# Minibinder designs against arsenate reductase

Target, arsenate reductase from Gammaproteobacteria: MTLYGIANCDTIKKTRQWLNDQQVPYAFHDYKKQGIDAKLATQMLQALPLDELINKRGTTWRKLPAQVQTEFSADTALALMLAQPSVIRRPVLSDGQHWIVGHDEARLSAFIARKS

Starting binder: GEEEEEDNLIVSILIIVVKFWRYFKKAKKKGVDKEEIIEALYEALKNLKDREFVEELVSDIVKELGKFKTEEELLEFVLKKVKKMLKEEKKEKQ

Here is the predicted structure of the unmutated complex.
Amino acid sequence: MTLYGIANCDTIKKTRQWLNDQQVPYAFHDYKKQGIDAKLATQMLQALPLDELINKRGTTWRKLPAQVQTEFSADTALALMLAQPSVIRRPVLSDGQHWIVGHDEARLSAFIARKS
Amino acid sequence: GEEEEEDNLIVSILIIVVKFWRYFKKAKKKGVDKEEIIEALYEALKNLKDREFVEELVSDIVKELGKFKTEEELLEFVLKKVKKMLKEEKKEKQ
Repeated sequence: MTLYGIANCDTIKKTRQWLNDQQVPYAFHDYKKQGIDAKLATQMLQALPLDELINKRGTTWRKLPAQVQTEFSADTALALMLAQPSVIRRPVLSDGQHWIVGHDEARLSAFIARKS
Repeated sequence: GEEEEEDNLIVSILIIVVKFWRYFKKAKKKGVDKEEIIEALYEALKNLKDREFVEELVSDIVKELGKFKTEEELLEFVLKKVKKMLKEEKKEKQ
């Protein structure tokens, strides 16, 4: 089980606490320290809806160049994620095969209850 | 801040390069000249950074252009190259 995000993020802290309370062991992948490569970003794009994966409501999105915002599509998503991983909605959680995005306790509970 | 401006520059470069790569792959069947490729990429990037930066970046991309099998390989190369060039630029200003 791997949790992806940024350590200094309230949502990530909330998810880490929730996983600890559920006694779910996980590795944390910090985009700021470890980055994101094209293989990882492609896996996320293939597994998750684009409109759930990219956070258009945050400060990171609002500070992007206007042309980047206007031209955003499935065709530019990989480049955006590689250059600015802070735009990726938090948390992202995976067991290596299945992926989930967002802190919704009902969906997270169903996700961790699955057999790998 | 300076990190945010660098990230925005990198985003803009990568998006332009990926659009160019897709165009290049379609245009290759029509026998586009290597010099036309260099000029087109330069024109697309010329307003993002100083001339010397853009010329170096375009030169390195074009040298490797035929070696990339996937968009992902191109993006990883360009990302690494741009970050290296920006880091070297900061050292020269110190």

All structures and outcomes here are computed predictions, and none comes from an assay.

Design 1. Leu14→Trp + Glu71→Lys. The binder's Leu14 rests against target Ala79 and Ala83, while its Glu71 only grazes target Asp75. With both swaps, the binder is predicted to grip far more loosely than the starting design, which stays. No reliable bound arrangement emerges. Tryptophan may be too bulky against the alanines, but neither swap is tested alone.

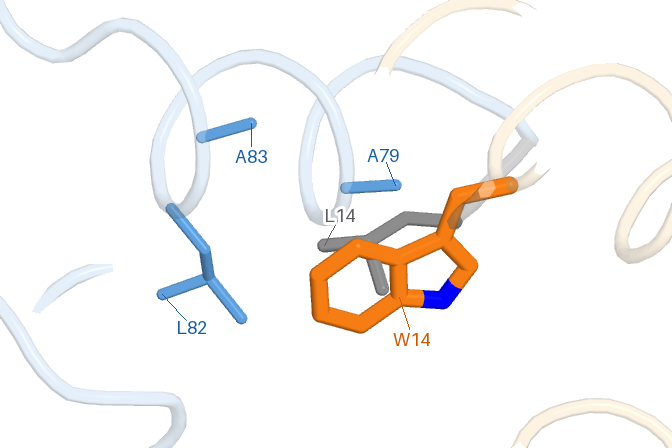
Leu14→Trp beside target Ala79, Leu82 and Ala83, with the old side chain gray, the new one orange and target residues blue. In every panel, a dashed line is a polar contact in that particular model; only those that persist from model to model count as bonds in the text.

Design 2. Glu76→Asn. Binder Glu76 lies against target Asp37 and Ala38 and hydrogen-bonds to the Ala38 backbone. The swap weakens predicted affinity and is dropped. Asparagine keeps the hydrogen bond but loses the packing, and binder Leu75 leaves target Ala79, so a looser fit is the likely cause.

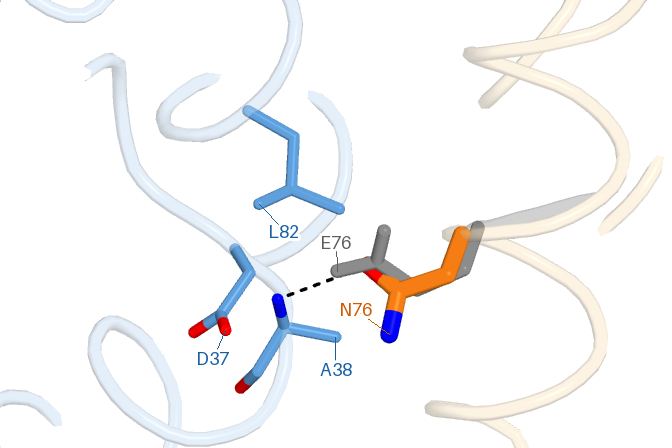
Glu76→Asn near target Asp37, Ala38 and Leu82.

Design 3. Ala44→Arg + Leu79→His. Binder Ala44 has no lasting target contact, and binder Leu79 leans on target Leu82. Modelled recognition improves, and both swaps carry forward. Arg44 makes no stable contact either, and His79 only brushes target Leu82 and Ala83. The contacts do not explain the gain or show which swap supplies it.

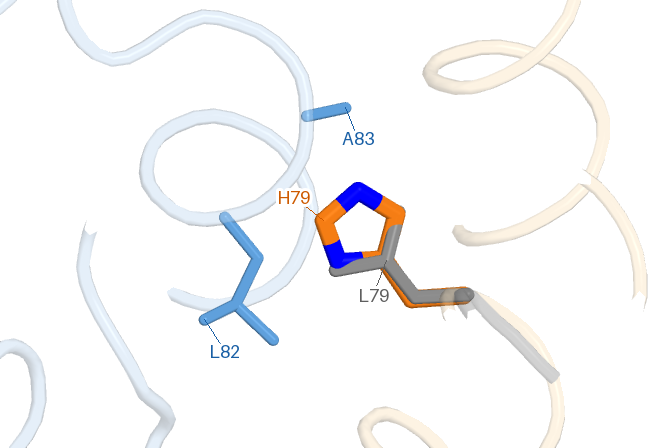
Leu79→His near target Leu82 and Ala83.

Design 4. Asp7→Arg. Binder Asp7 hydrogen-bonds to target Gln84. With arginine, the binder is expected to hold more tightly than the best design so far, and the swap is kept. Arg7 lies against Gln84 and binder His79 settles onto target Leu82, though binder Glu4 loses a salt bridge to target Lys63. The longer side chain's packing may be worth more than the hydrogen bond.

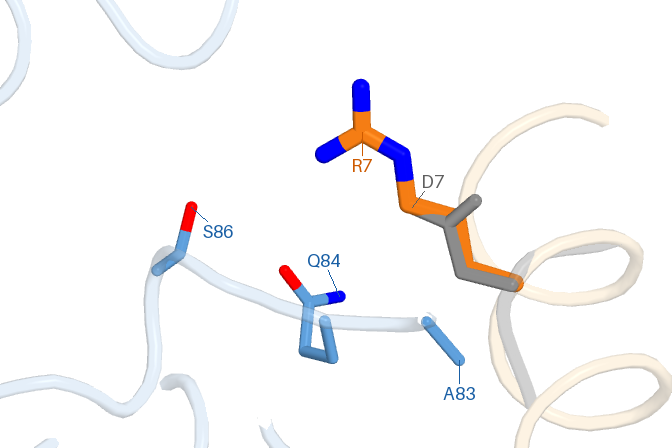
Asp7→Arg near target Ala83, Gln84 and Ser86.

Design 5. Asn8→Met. Binder Asn8 hydrogen-bonds to the backbone of target Lys63 and touches Pro65. Predicted affinity falls sharply, and Asn8 stays. Methionine sits against target Leu64 and Pro65, and binder Glu4 regains its salt bridge. Neither seems to replace the backbone hydrogen bond, which methionine cannot supply.

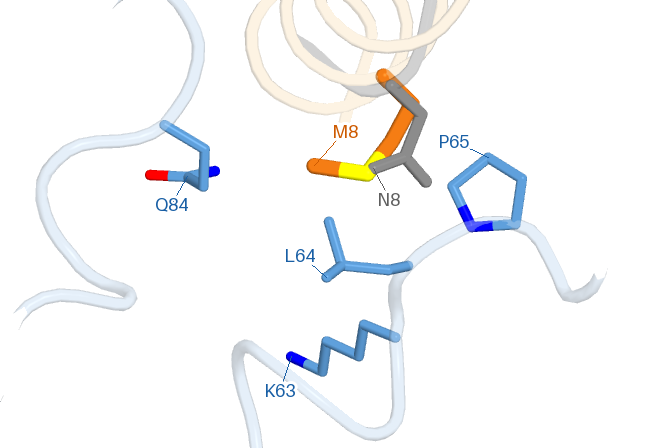
Asn8→Met among target Lys63, Leu64, Pro65 and Gln84.

Design 6. Ile15→Ser. Binder Ile15 nestles against target Val68 and Thr76. Computed recognition is poorer than in the best design so far, so the swap is discarded. Serine hardly reaches either residue, and binder Arg22 loses its hydrogen bond to the target Asp75 backbone. Binder Val11 and Val18 gain contacts, but serine probably leaves this partly nonpolar patch underfilled.

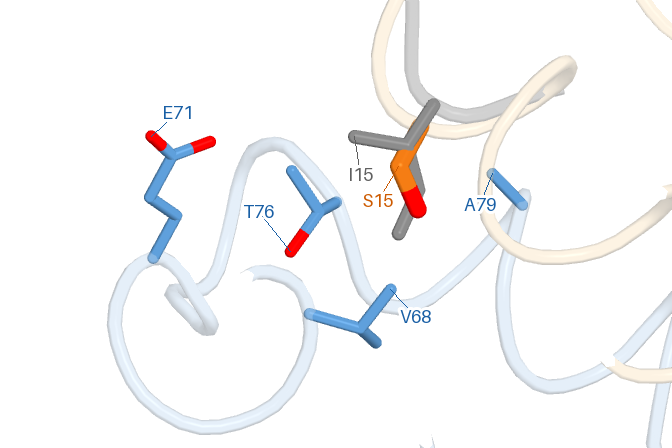
Ile15→Ser facing target Val68, Glu71, Thr76 and Ala79.

Design 7. Glu4→Trp + Ile15→Thr. Binder Glu4 skims target Lys63, and Ile15 covers target Val68 and Thr76. The binder is predicted to grip about as tightly as the best design so far, which is retained. Trp4 lies on Lys63, while Thr15 holds Thr76 but lets go of Val68. Threonine's extra methyl may fill the site better than serine, or Trp4 may offset a loss.

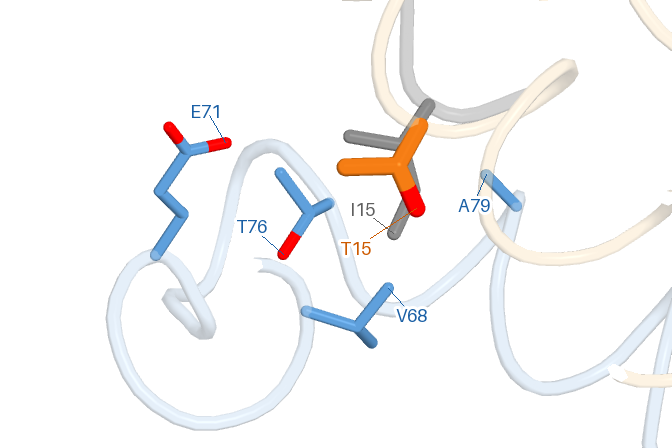
Ile15→Thr facing target Val68, Glu71, Thr76 and Ala79.

Design 8. Glu72→Pro. Binder Glu72 touches target Ala38 and Leu78 and hydrogen-bonds to Thr42. The swap leaves predicted affinity about as is and is not adopted. Proline keeps only the Leu78 contact, suggesting that the bond to Thr42 contributes little.

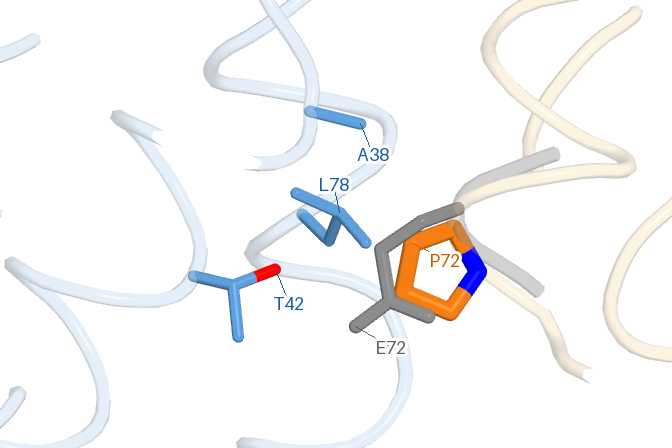
Glu72→Pro near target Ala38, Thr42 and Leu78.

Design 9. Val11→Ala. Binder Val11 contacts target Val68, Leu80 and Ala83. Modelled recognition improves, and this becomes the best design so far. Alanine touches only Val68, and binder Arg22 loses its backbone hydrogen bond, but binder Ile15 and Lys19 now lie against target Glu71, with Lys19 also reaching Thr76. A smaller side chain may let the binder's first helix seat better.

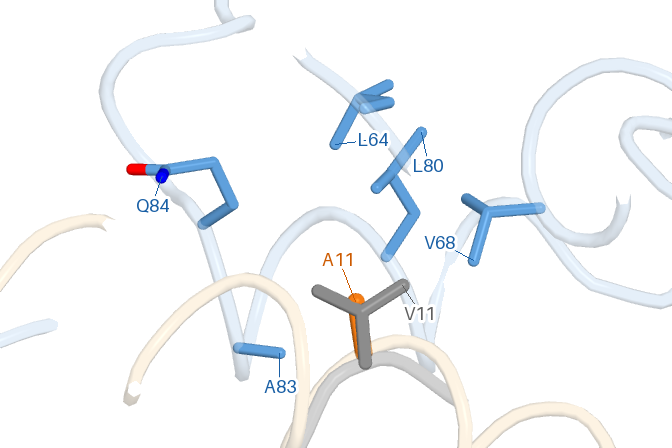
Val11→Ala among target Leu64, Val68, Leu80, Ala83 and Gln84.

Design 10. Asn8→Met + Ile37→Leu. Binder Asn8 bonds to the target Lys63 backbone and now touches both Leu64 and Pro65, while binder Ile37 has no regular target contact. The expected grip is looser, and neither swap is kept. Met8 lies against all three residues without the hydrogen bond, and Leu37 gains no contact. Design 5 makes methionine the likelier cause.

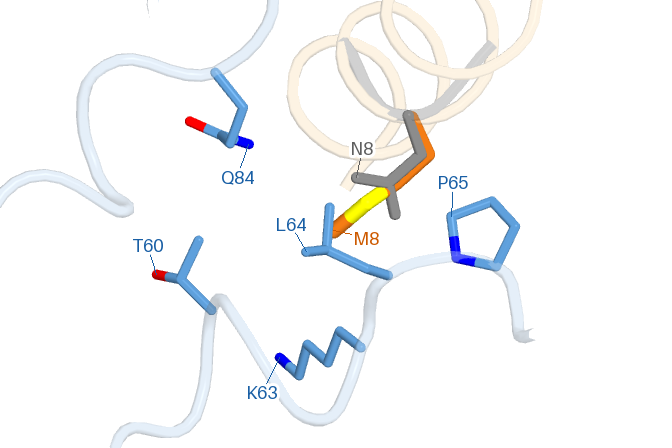
Asn8→Met near target Thr60, Lys63, Leu64, Pro65 and Gln84.

Design 11. Asn8→Met. Here the swap is made alone on the Ala11 binder, where Asn8 has the contacts just described. It weakens predicted affinity and is dropped. Met8 packs as in design 10, and binder Val18 picks up target Thr76. Methionine therefore accounts for a loss without Leu37, probably through the missing hydrogen bond.

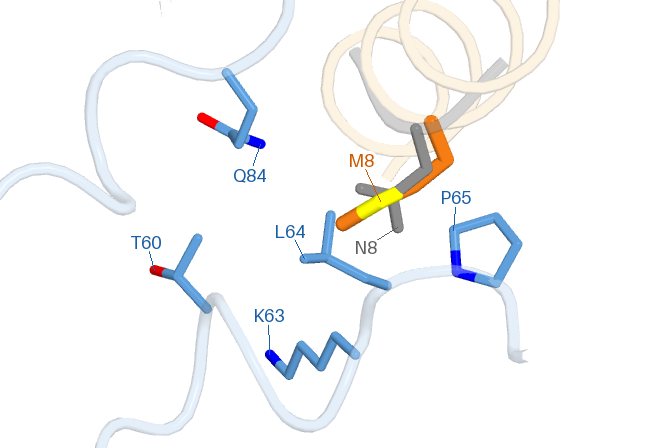
Asn8→Met with target Thr60, Lys63, Leu64, Pro65 and Gln84.

Design 12. Leu14→Val + Ile16→Leu. Binder Leu14 spans target Ala79 and Ala83, and binder Ile16 just brushes target Gln67. Computed recognition is far poorer, and both swaps are discarded. Val14 scarcely reaches Ala79, while Leu16 presses on Gln67 and Val68. Binder Asn8 loses its hydrogen bond, and binder Glu4 finds new partners in target Lys32, Gln84 and Ser86. The helix appears to shift, perhaps because valine is too short to anchor it.

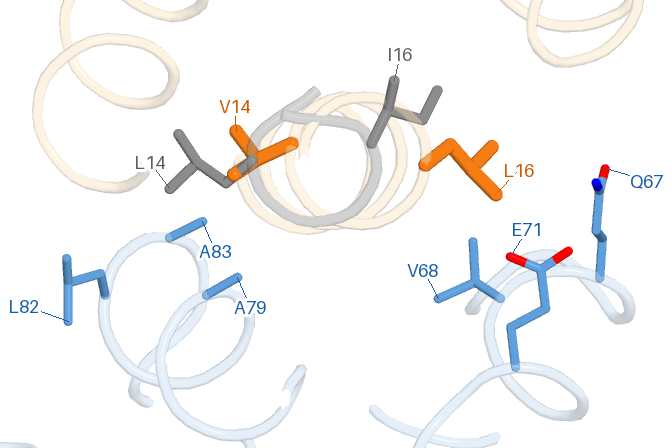
Leu14→Val + Ile16→Leu near target Gln67, Val68, Glu71, Ala79, Leu82 and Ala83.

Design 13. Tyr42→Lys. Binder Tyr42, in the second helix, has no persistent target contact. The binder is predicted to hold about as tightly as before, and Tyr42 stays. Lysine also makes no lasting contact, which probably explains the indifference.

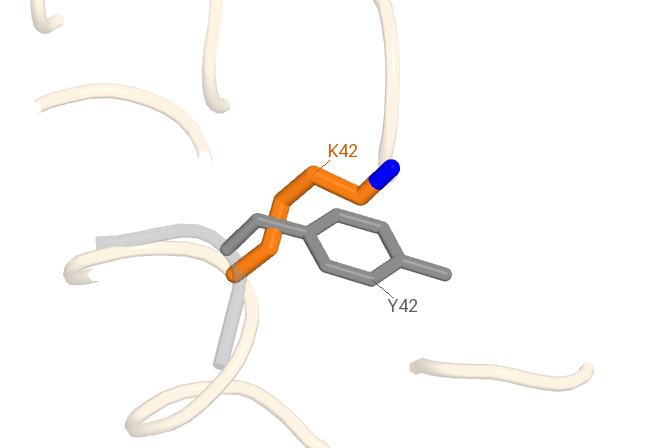
Tyr42→Lys, with no target residue close enough to draw.

Design 14. Ile16→Leu + Lys19→His. Binder Ile16 grazes target Gln67, while binder Lys19 lies on target Glu71 and Thr76 and forms a salt bridge with Glu71. Predicted affinity is essentially unchanged, and the pair is not adopted. His19 hydrogen-bonds to Glu71, perhaps standing in for the salt bridge, and Leu16 only grazes Gln67. That Leu16 is tolerated here casts more suspicion on Val14 in design 12.

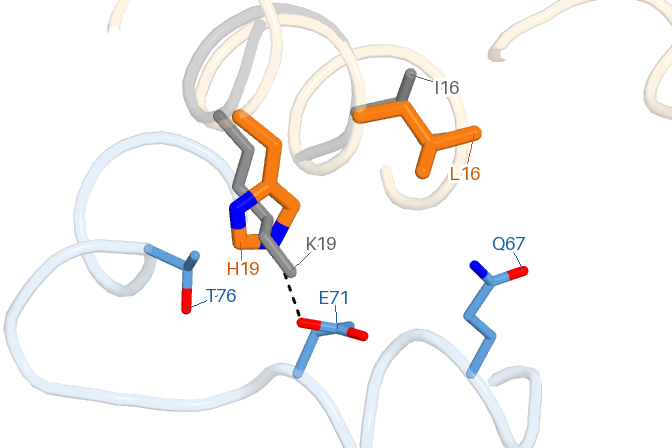
Lys19→His + Ile16→Leu near target Gln67, Glu71 and Thr76.

Design 15. Arg7→Lys + Glu76→Asp. Binder Arg7 rests on target Gln84. Binder Glu76 packs and bonds at target Ala38 and lies against the like-charged Asp37. Modelled recognition roughly equals that of the best design so far, which stands. Lys7 still rests on Gln84, and Asp76 keeps both Ala38 interactions while withdrawing from Asp37. Retained packing may be what separates aspartate from the asparagine of design 2.

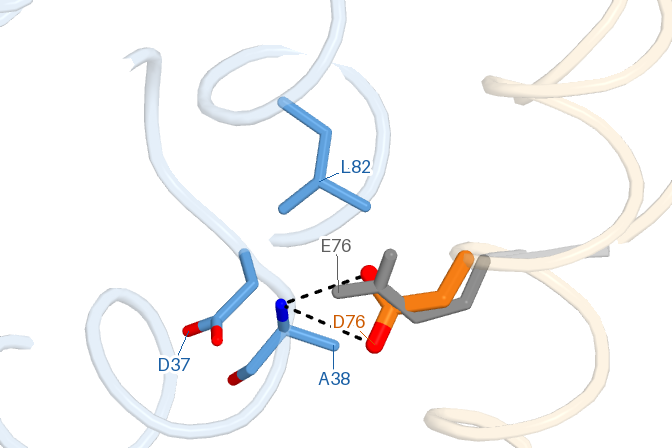
Glu76→Asp near target Asp37, Ala38 and Leu82.

Design 16. Lys19→Leu. Binder Lys19 pairs with target Glu71 and lies along both it and Thr76. The expected grip is about the same, and lysine stays. Leucine keeps both packing contacts without the salt bridge, suggesting that the charge is dispensable.

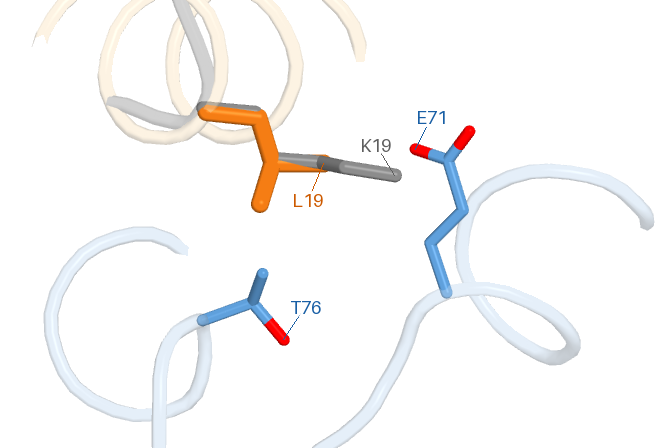
Lys19→Leu against target Glu71 and Thr76.

Design 17. Asp50→Ser. Binder Asp50 sits in a loop with no stable target contact. The swap leaves predicted affinity about level and is not kept. Serine makes no steady contact either, so this position probably has little bearing on the interface.

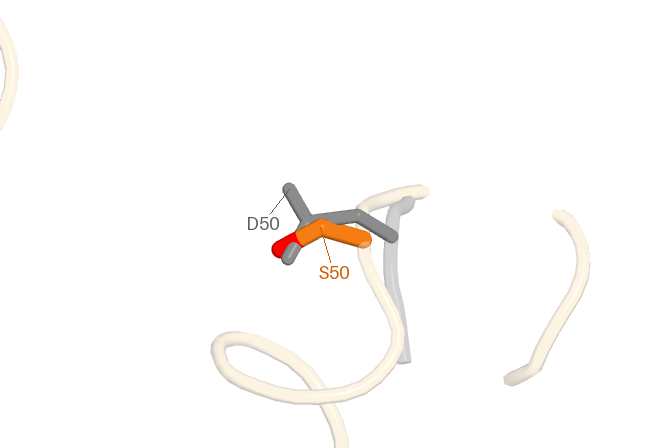
Asp50→Ser, with no target residue near enough to show.

The best overall is design 9, carrying Asp7→Arg + Val11→Ala + Ala44→Arg + Leu79→His. It is predicted to bind far better than the starting design, with a confidently modelled interface.

Final binder: GEEEEERNLIASILIIVVKFWRYFKKAKKKGVDKEEIIEALYERLKNLKDREFVEELVSDIVKELGKFKTEEELLEFVHKKVKKMLKEEKKEKQ

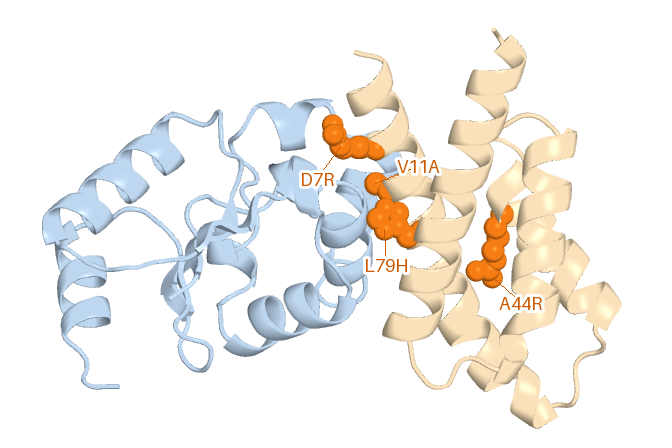
The final complex, with the target pale blue, the binder pale orange and side chains that differ from the start as orange spheres.

The predictions favor a binder whose first helix fits closely against the target from Lys63 to Gln84. They favor a long side chain at binder position 7 on target Gln84, asparagine at 8 bonding to the target Lys63 backbone, and a small alanine at 11 beside target Val68. Leucine at 14 suits target Ala79 and Ala83, and isoleucine at 15 suits target Val68 and Thr76. Position 19 accepts packing or polar contact with target Glu71, while binder Arg22 keeps an untested salt bridge to target Asp75.

On the binder's fourth helix, Leu75 and His79 cover target Leu82, although the gain with His79 cannot be separated from Arg44. The predictions favor a residue at 76 that both packs and hydrogen-bonds at target Ala38, and position 72 is more forgiving. They disfavor methionine at 8, serine at 15 and asparagine at 76. Tryptophan and valine at 14 also look risky, though each appears only alongside another swap.